User: The target is 3-hydroxyacyl-[acyl-carrier-protein] dehydratase from Sphingobacterium: MVLADFYTIHNSQVREDGKYLMEIGIHPDHPIFNGHFPGRPVTPGVCMLQIIKNITEDLLRTKLRMRSAKNIRFYAIIDPSVHSMLTLELAVQETETIQIKANCSFDDTLALKMELNFCRTYPVV

The starting nanobody is: QVQLQESGGGLVQAGGSLRLSCAVSGITVEDAFMYWYRQAPGKQRELVAIIIPDDVTLYADSAKGRFTISRDNTKNTVYLQMDNLKPEDTAVYYCNALSDSGNYWGQGTQVTVSS

Predicted structure:
């Protein structure tokens, strides 16, 4: 699952505290939103796992395998038809593995927090 | 066309076990976010478990320690092993696939846990 057509990165920067800030536009017309699931929240929560993986691979210029996703907290529904612009804040810590602490927000509302752990695989050849 | 077919539901006594299966065609389960949801009568459909392409699993609090999601990529099939079943686990269980091509649902399989 690549999700290349699901989102656009409009801006990225590194803060003075070393955290990465990304402005991400979600494409509300993506086929993922065409489901017939009554009562499913309109939230890209699990899509955010893939987006963060993709961004981290780009930041570190390497392929990654996700090892765990922990402490996932949903604070608000992300509805891309109402709020299509998200702010993603990533704290990256590299040891033997790569630990990511991620916050996702819109209009200063925190929507999602999670902690991801990755390991490196092989470089793209 | 994508199809998801659940099976393995039935009637079981409290404390018992069931294994649900979701046979998938039209997409590759290895490349998709695969979910189990459940819906009890009169309640909203709720998440039970997720398995992602990297084989990381996530569980709702109600399922942790009792349920195990898994997949067999050679059979293109996802499973939900349910142990220590309780009457509150009674619901229709749905398989769901989220892929680059779309969001797909099975028809559901009934699980009934008697006391």
């Amino acid at each position: 699952m690549v999700l290349a057509d699901f989102y656009t990165i409009h801006n990225s920067q590194v803060r003075e505290d070393g955290k990465y800030l990304m402005e991400i536009g979600i494409h509300p017309d993506h086929p993922i939103f065409n489901g017939h699931f009554p009562g499913r929240p309109v939230t890209p929560g699990v899509c955010m796992l893939q987006i963060i993986k993709n961004i981290t691979e780009d930041l570190l210029r390497t392929k990654l395998r996700m090892r765990s996703a922990k402490n996932i907290r949903f604070y608000a529904i992300i509805d891309p038809s109402v709020h299509s612009m998200l702010t993603l804040e990533l704290a990256v810590q590299e040891t033997e593995t790569i630990q990511i602490k991620a916050n996702c927000s819109f209009d200063d509302t925190l929507a999602l927090k999670m902690e991801l752990n990755f390991c490196r695989t092989y470089p793209v050849v | 066309q994508v199809q998801l077919q659940e099976s393995g539901g039935g009637l079981v006594q409290a404390g018992g076990s069931l294994r649900l299966s979701c046979a998938v065609s039209g997409i590759t389960v290895e490349d998709a976010f695969m979910y189990w949801y459940r819906q009890a009568p009169g309640k909203q459909r709720e998440l039970v478990a997720i398995i992602i392409p990297d084989d990381v699993t996530l569980y709702a609090d109600s399922a942790k320690g009792r349920f195990t999601i898994s997949r067999d990529n050679t059979k293109n099939t996802v499973y939900l092993q349910m142990d220590n079943l309780k009457p509150e686990d009674t619901a229709v269980y749905y398989c769901n696939a989220l892929s680059d091509s779309g969001n797909y649902w099975g028809q559901g399989t009934q699980v009934t846990v008697s006391s």

How does it sit on the target?

Expert: All structures and binding outcomes here are computed predictions, not measurements. Numbering is sequential along each chain, without an antibody scheme.

The binder's CDR2 lies against a target strand. Its Asp54 and Asp55 form salt bridges with target Lys53 and Arg65 respectively, while its Ile52, Val56 and Leu58 rest along target Met66 to Ile72. CDR1's Phe33 and Tyr35 meet target Val46. CDR3 reaches the target's N-terminus, Ile32 and Gly35, and framework Arg45 and Trp105 touch target Phe37.

User: What does D54N+N103K do?

Expert: It ranks far below the start, our initial reference. Asp54 pairs with target Lys53 and hydrogen-bonds with Arg65 and Met66, while Asn103 touches target Ile32 and Gly35. The variant cannot be placed reliably. Losing the negative charge may matter, but neither substitution is isolated.

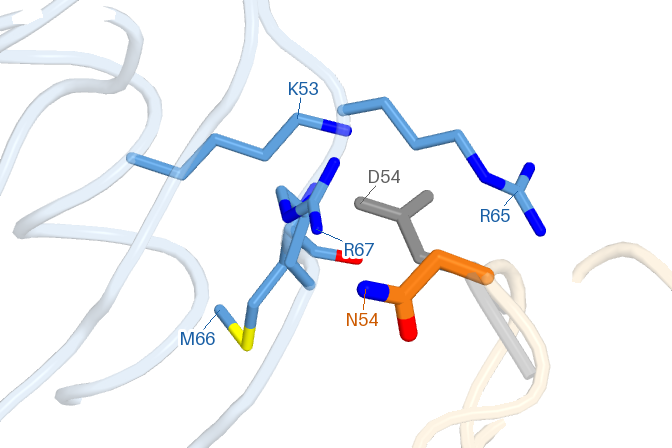
D54N overlaid on the earlier pose, old side chain gray and new orange, with target Lys53, Arg65 and Met66 blue. Throughout, dashed lines are the polar contacts of just the one model drawn; the text follows the consensus of the predictions, so the two can differ.

User: And D100W?

Expert: It is predicted to bind far worse. Asp100 touches target Met1 and hydrogen-bonds to the Leu3 backbone. Tryptophan leaves the binding mode uncertain, perhaps because its bulky ring cannot accept that bond.

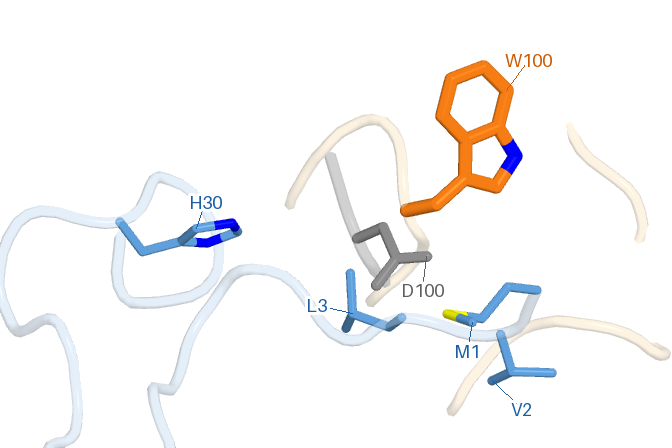
D100W beside target Met1, Val2, Leu3 and His30.

User: How does I50M+V56Q fare?

Expert: It scores far below the reference. Ile50 grazes target Val46, and Val56 lies against target Met66, Arg67 and Ser68. No dependable complex emerges; either longer, more flexible side chain could disturb the fit.

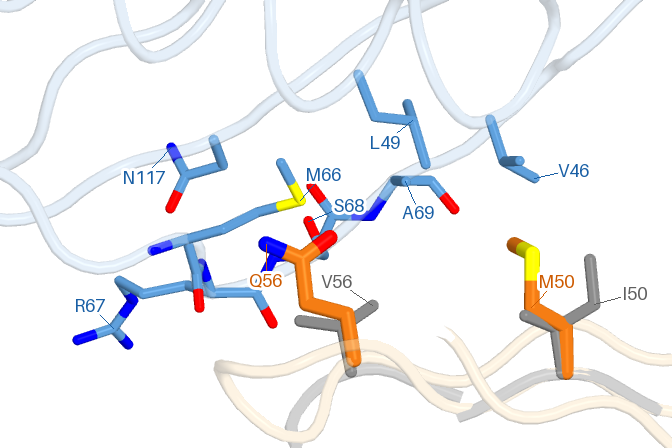
I50M+V56Q overlaid on the earlier pose, near target Val46 and Met66 to Ala69.

User: What about V56L+D100N?

Expert: It ranks about level, so the reference stays. Leu56 keeps target Met66 and Ser68 but loses Arg67. Asn100 loses target Met1 yet preserves the Leu3 backbone bond, suggesting that this bond needs no charge.

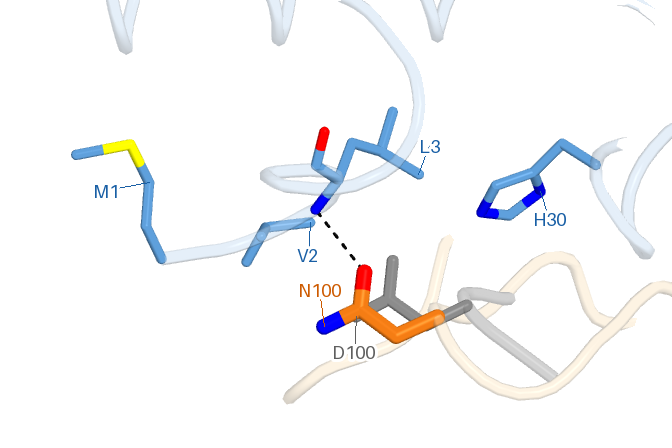
D100N beside target Met1, Val2, Leu3 and His30.

User: And V56L+N103S?

Expert: This pair is predicted to bind better and becomes the reference. Leu56 again touches target Met66 and Ser68, and Ser103 keeps asparagine's contacts with target Ile32 and Gly35. Binder Leu98 gains target Met1, Pro44 and Cys47. The smaller serine may let CDR3 settle closer, though neither substitution appears alone.

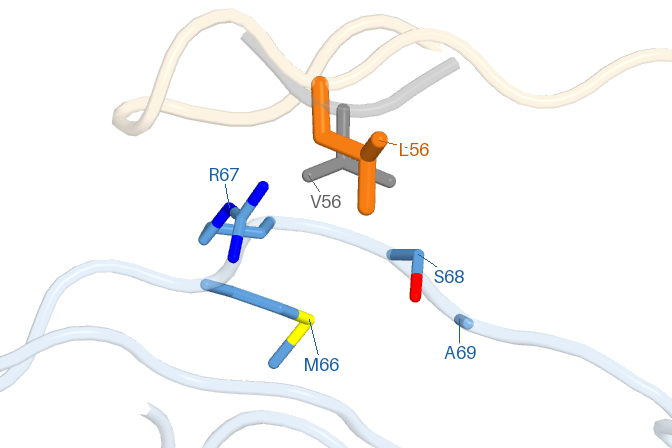
V56L beside target Met66 to Ala69.

User: What happens with L56N+G102M?

Expert: It is a far poorer predicted binder. Leu56 lies on target Met66 and Ser68, and Gly102 skims target Pro31 and Ile32; the variant's placement is uncertain. Lost hydrophobic contact, added bulk or both could be responsible.

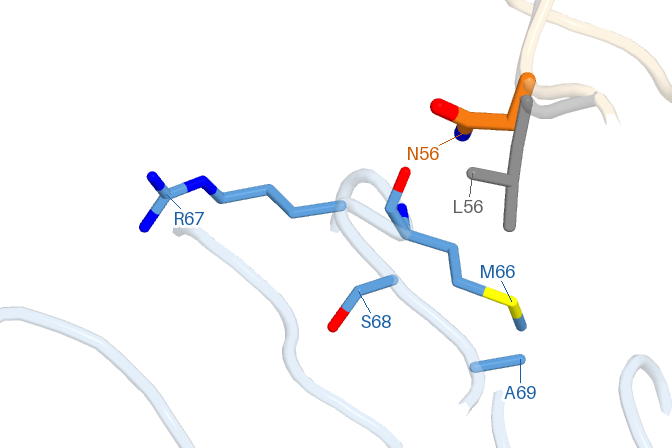
L56N overlaid on the earlier pose, beside target Met66 to Ala69.

User: And G102L alone?

Expert: It ranks far lower, with no reliable bound arrangement. Glycine only brushes target Pro31 and Ile32, so its value may lie in its small size or the backbone shapes it allows.

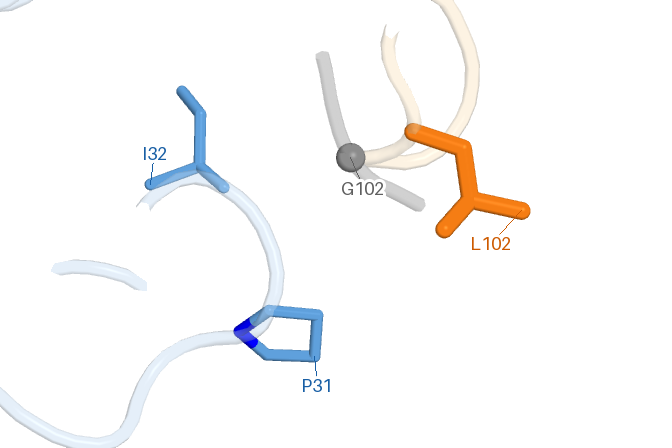
G102L beside target Pro31 and Ile32.

User: What does A32M+G102I give?

Expert: The pair is expected to hurt greatly. Binder Ala32 only grazes target Met1, and the new contacts cannot be trusted. The result fits a dislike of bulk at binder position 102, although Met32 could contribute.

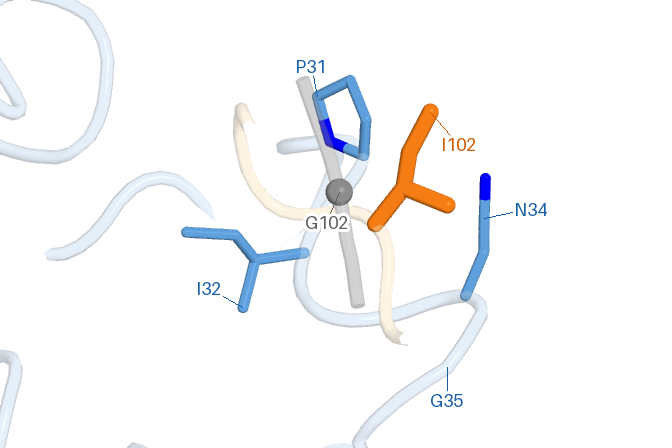
G102I overlaid on the earlier pose, near target Pro31, Ile32, Asn34 and Gly35.

User: How about N96T+S99D?

Expert: It scores above the reference, and both substitutions carry forward. Position 96 has no consistent target contact before or after. Ser99 skims target Met1 and Ile32, Asp99 only Ile32. Binder Asp100 gains packing against target Leu3, while binder Phe33, Leu98 and Asp100 lose target Met1. CDR3 may shift, but these contacts do not clearly explain the gain.

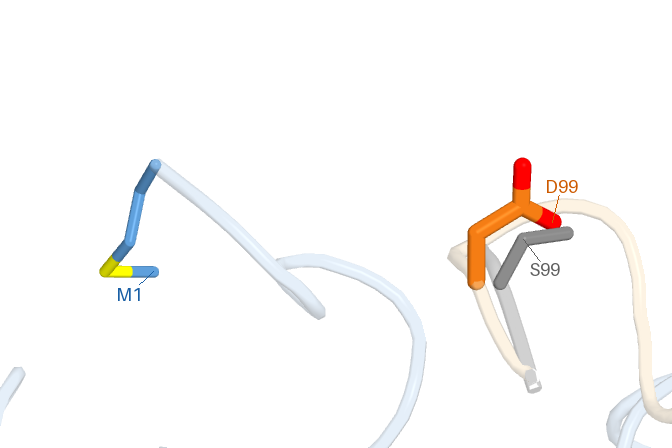
S99D near target Met1.

User: What does F33L do?

Expert: It is predicted to bind far worse. Phe33 spans target Val46 and Gln50, whereas leucine reaches only Val46. Binder Leu56 loses target Arg67, which it touches in this reference, and Leu98 loses target Cys47. Ser103 gains bonds to the target backbone at Ile32 and His36, apparently too little to offset losing the broad ring.

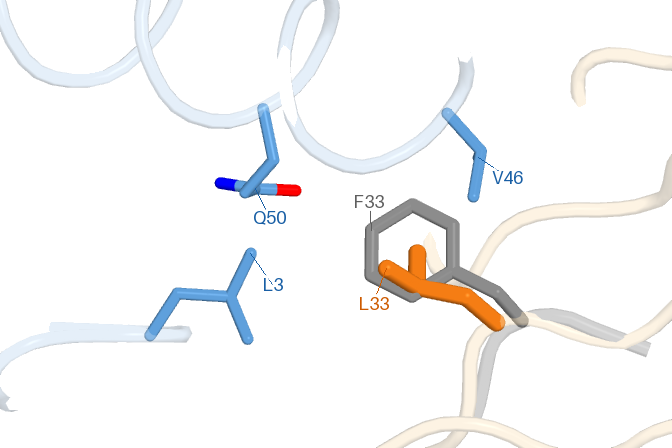
F33L beside target Leu3, Val46 and Gln50.

User: And D100M+S101Y?

Expert: This trial ranks far lower. Met100 loses aspartate's bond to the target Leu3 backbone and merely brushes Leu3 and His30. Tyr101, like serine, hardly meets target Pro31. The missing bond is a plausible cause, though tyrosine's bulk may also count.

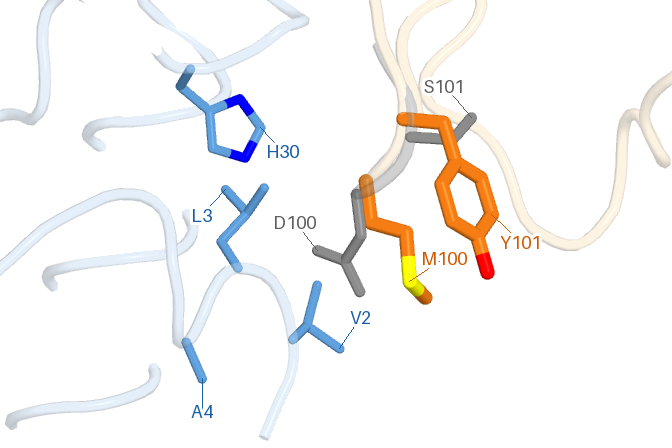
D100M+S101Y near target Val2, Leu3, Ala4 and His30.

User: How does Y35V+L98N compare?

Expert: It scores far below the reference. Tyr35 touches target Val46, and Leu98 nestles among target Ile32, Pro44 and Cys47. The variant has no convincing placement. A polar amide may suit that hydrophobic patch poorly, but this trial cannot separate the substitutions.

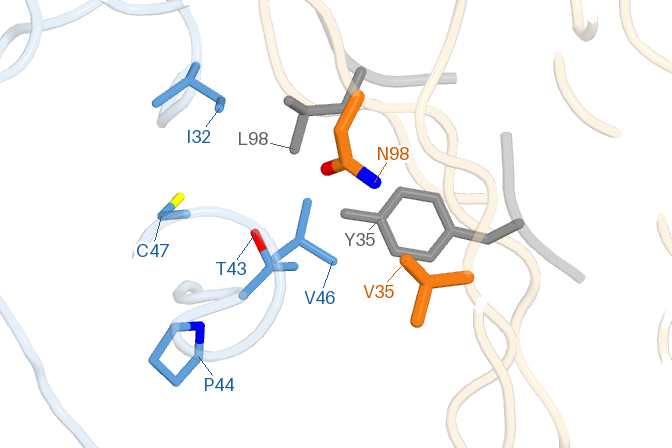
Y35V+L98N near target Ile32, Pro44, Val46 and Cys47.

User: And Y35L?

Expert: It is a better predicted binder and becomes the reference. Leu35 gives up tyrosine's contact with target Val46 and makes no consistent replacement, while binder Ser103 gains bonds to the target backbone at Ile32 and His36. Removing the ring may ease the approach. Those bonds also appear with F33L, so they alone do not ensure a gain.

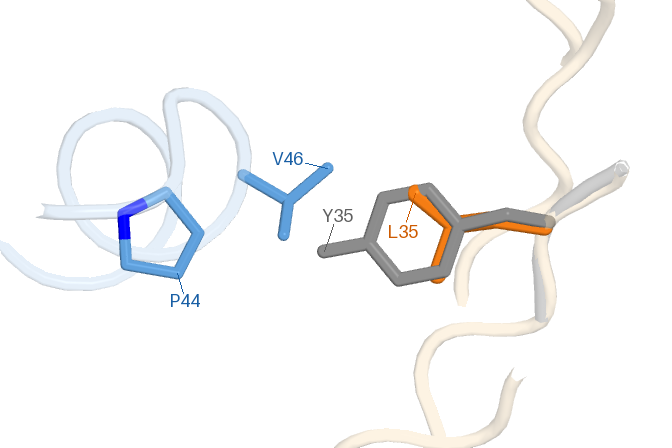
Y35L near target Pro44 and Val46.

User: What about L56M+D99F?

Expert: Predicted binding is about unchanged, and the reference stays. Met56 adds target Ala69 to leucine's contacts. Phe99 rests on target Met1, where aspartate only skims Leu3, His30 and Ile32. Binder Tyr37 also gains a hydrogen bond to target His36, and Leu58 meets target Ile72. Extra contacts need not improve a design.

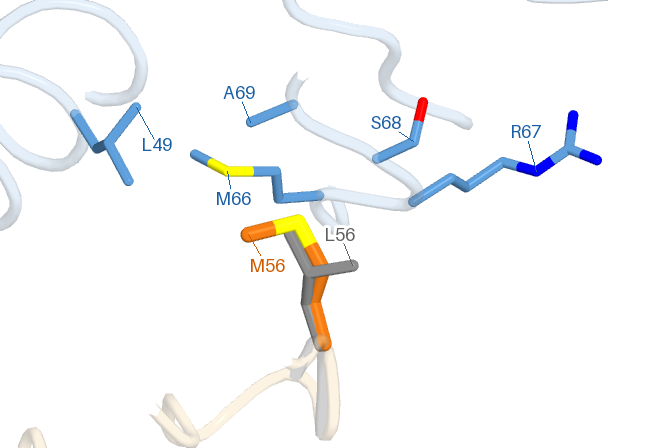
L56M beside target Leu49 and Met66 to Ala69.

User: And D54E+L98A?

Expert: It is expected to hurt badly. Asp54 links target Lys53 with the Arg65 and Met66 strand, and Leu98 touches target Pro44; the variant cannot be positioned with confidence. Glutamate keeps the charge but may overreach, while alanine may leave a gap.

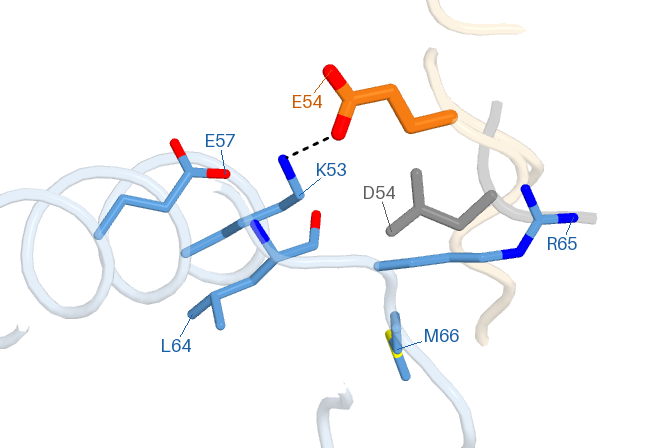
D54E near target Lys53, Glu57, Arg65 and Met66.

User: What does F33Y+D55G do?

Expert: It ranks about the same and is not kept. Tyr33 retains target Val46 and Gln50, adding a hydrogen bond to Gln50 and, like binder Leu98, contact with target Met1. Asp55 no longer holds its starting salt bridge in this reference, and Gly55 just grazes target Arg65, so there may be little to lose.

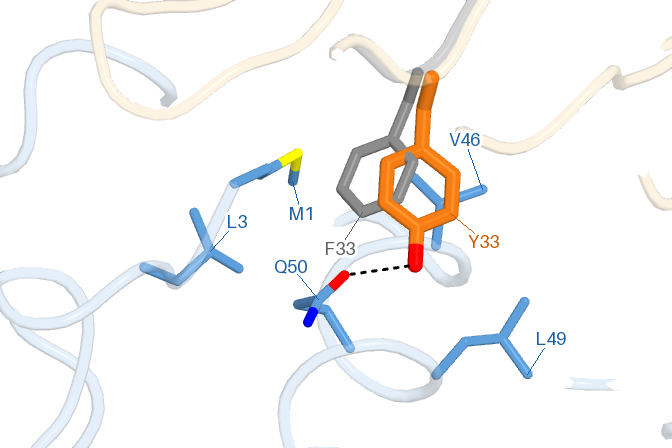
F33Y beside target Met1, Val46 and Gln50.

User: Which design is best overall?

Expert: The one carrying Y35L+V56L+N96T+S99D+N103S ranks far above the start, with a confidently predicted interface: QVQLQESGGGLVQAGGSLRLSCAVSGITVEDAFMLWYRQAPGKQRELVAIIIPDDLTLYADSAKGRFTISRDNTKNTVYLQMDNLKPEDTAVYYCTALDDSGSYWGQGTQVTVSS

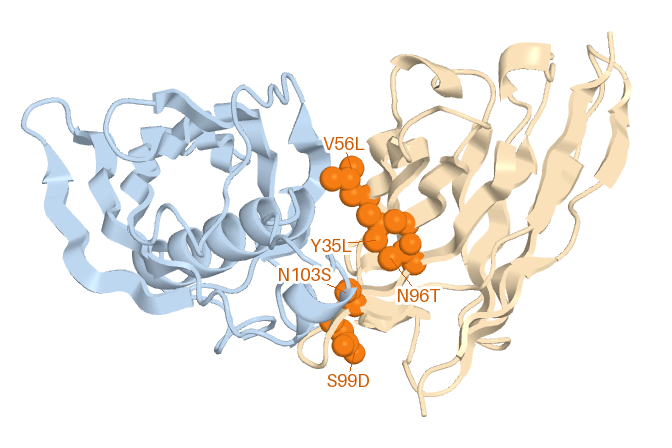
The final complex, target pale blue and binder pale orange, with side chains that differ from the start as orange spheres.

User: What does this target want from a binder?

Expert: The predictions favor a short acidic side chain at binder position 54, facing target Lys53 and the neighboring strand backbone, with hydrophobic residues at 52, 56 and 58 along target Met66 to Ala69. They favor an aromatic ring at 33 over target Val46 and Gln50, with binder Ile50 also on Val46, and leucine over tyrosine at 35.

In CDR3, they favor hydrophobic Leu98 against target Pro44, a hydrogen-bond acceptor at 100 for the target Leu3 backbone, and small, polar Ser103 bonding to the target backbone at Ile32, Gly35 and His36. Binder Thr96 and Asp99 are expected to help as a pair, probably indirectly, and framework Trp105 holds target Gly35 and Phe37.

They argue most directly against bulk at binder position 102, tryptophan at 100 and loss of the ring at 33. Amides at 56 and replacements for Asp54 or Leu98 also look risky, though that evidence comes only from paired substitutions.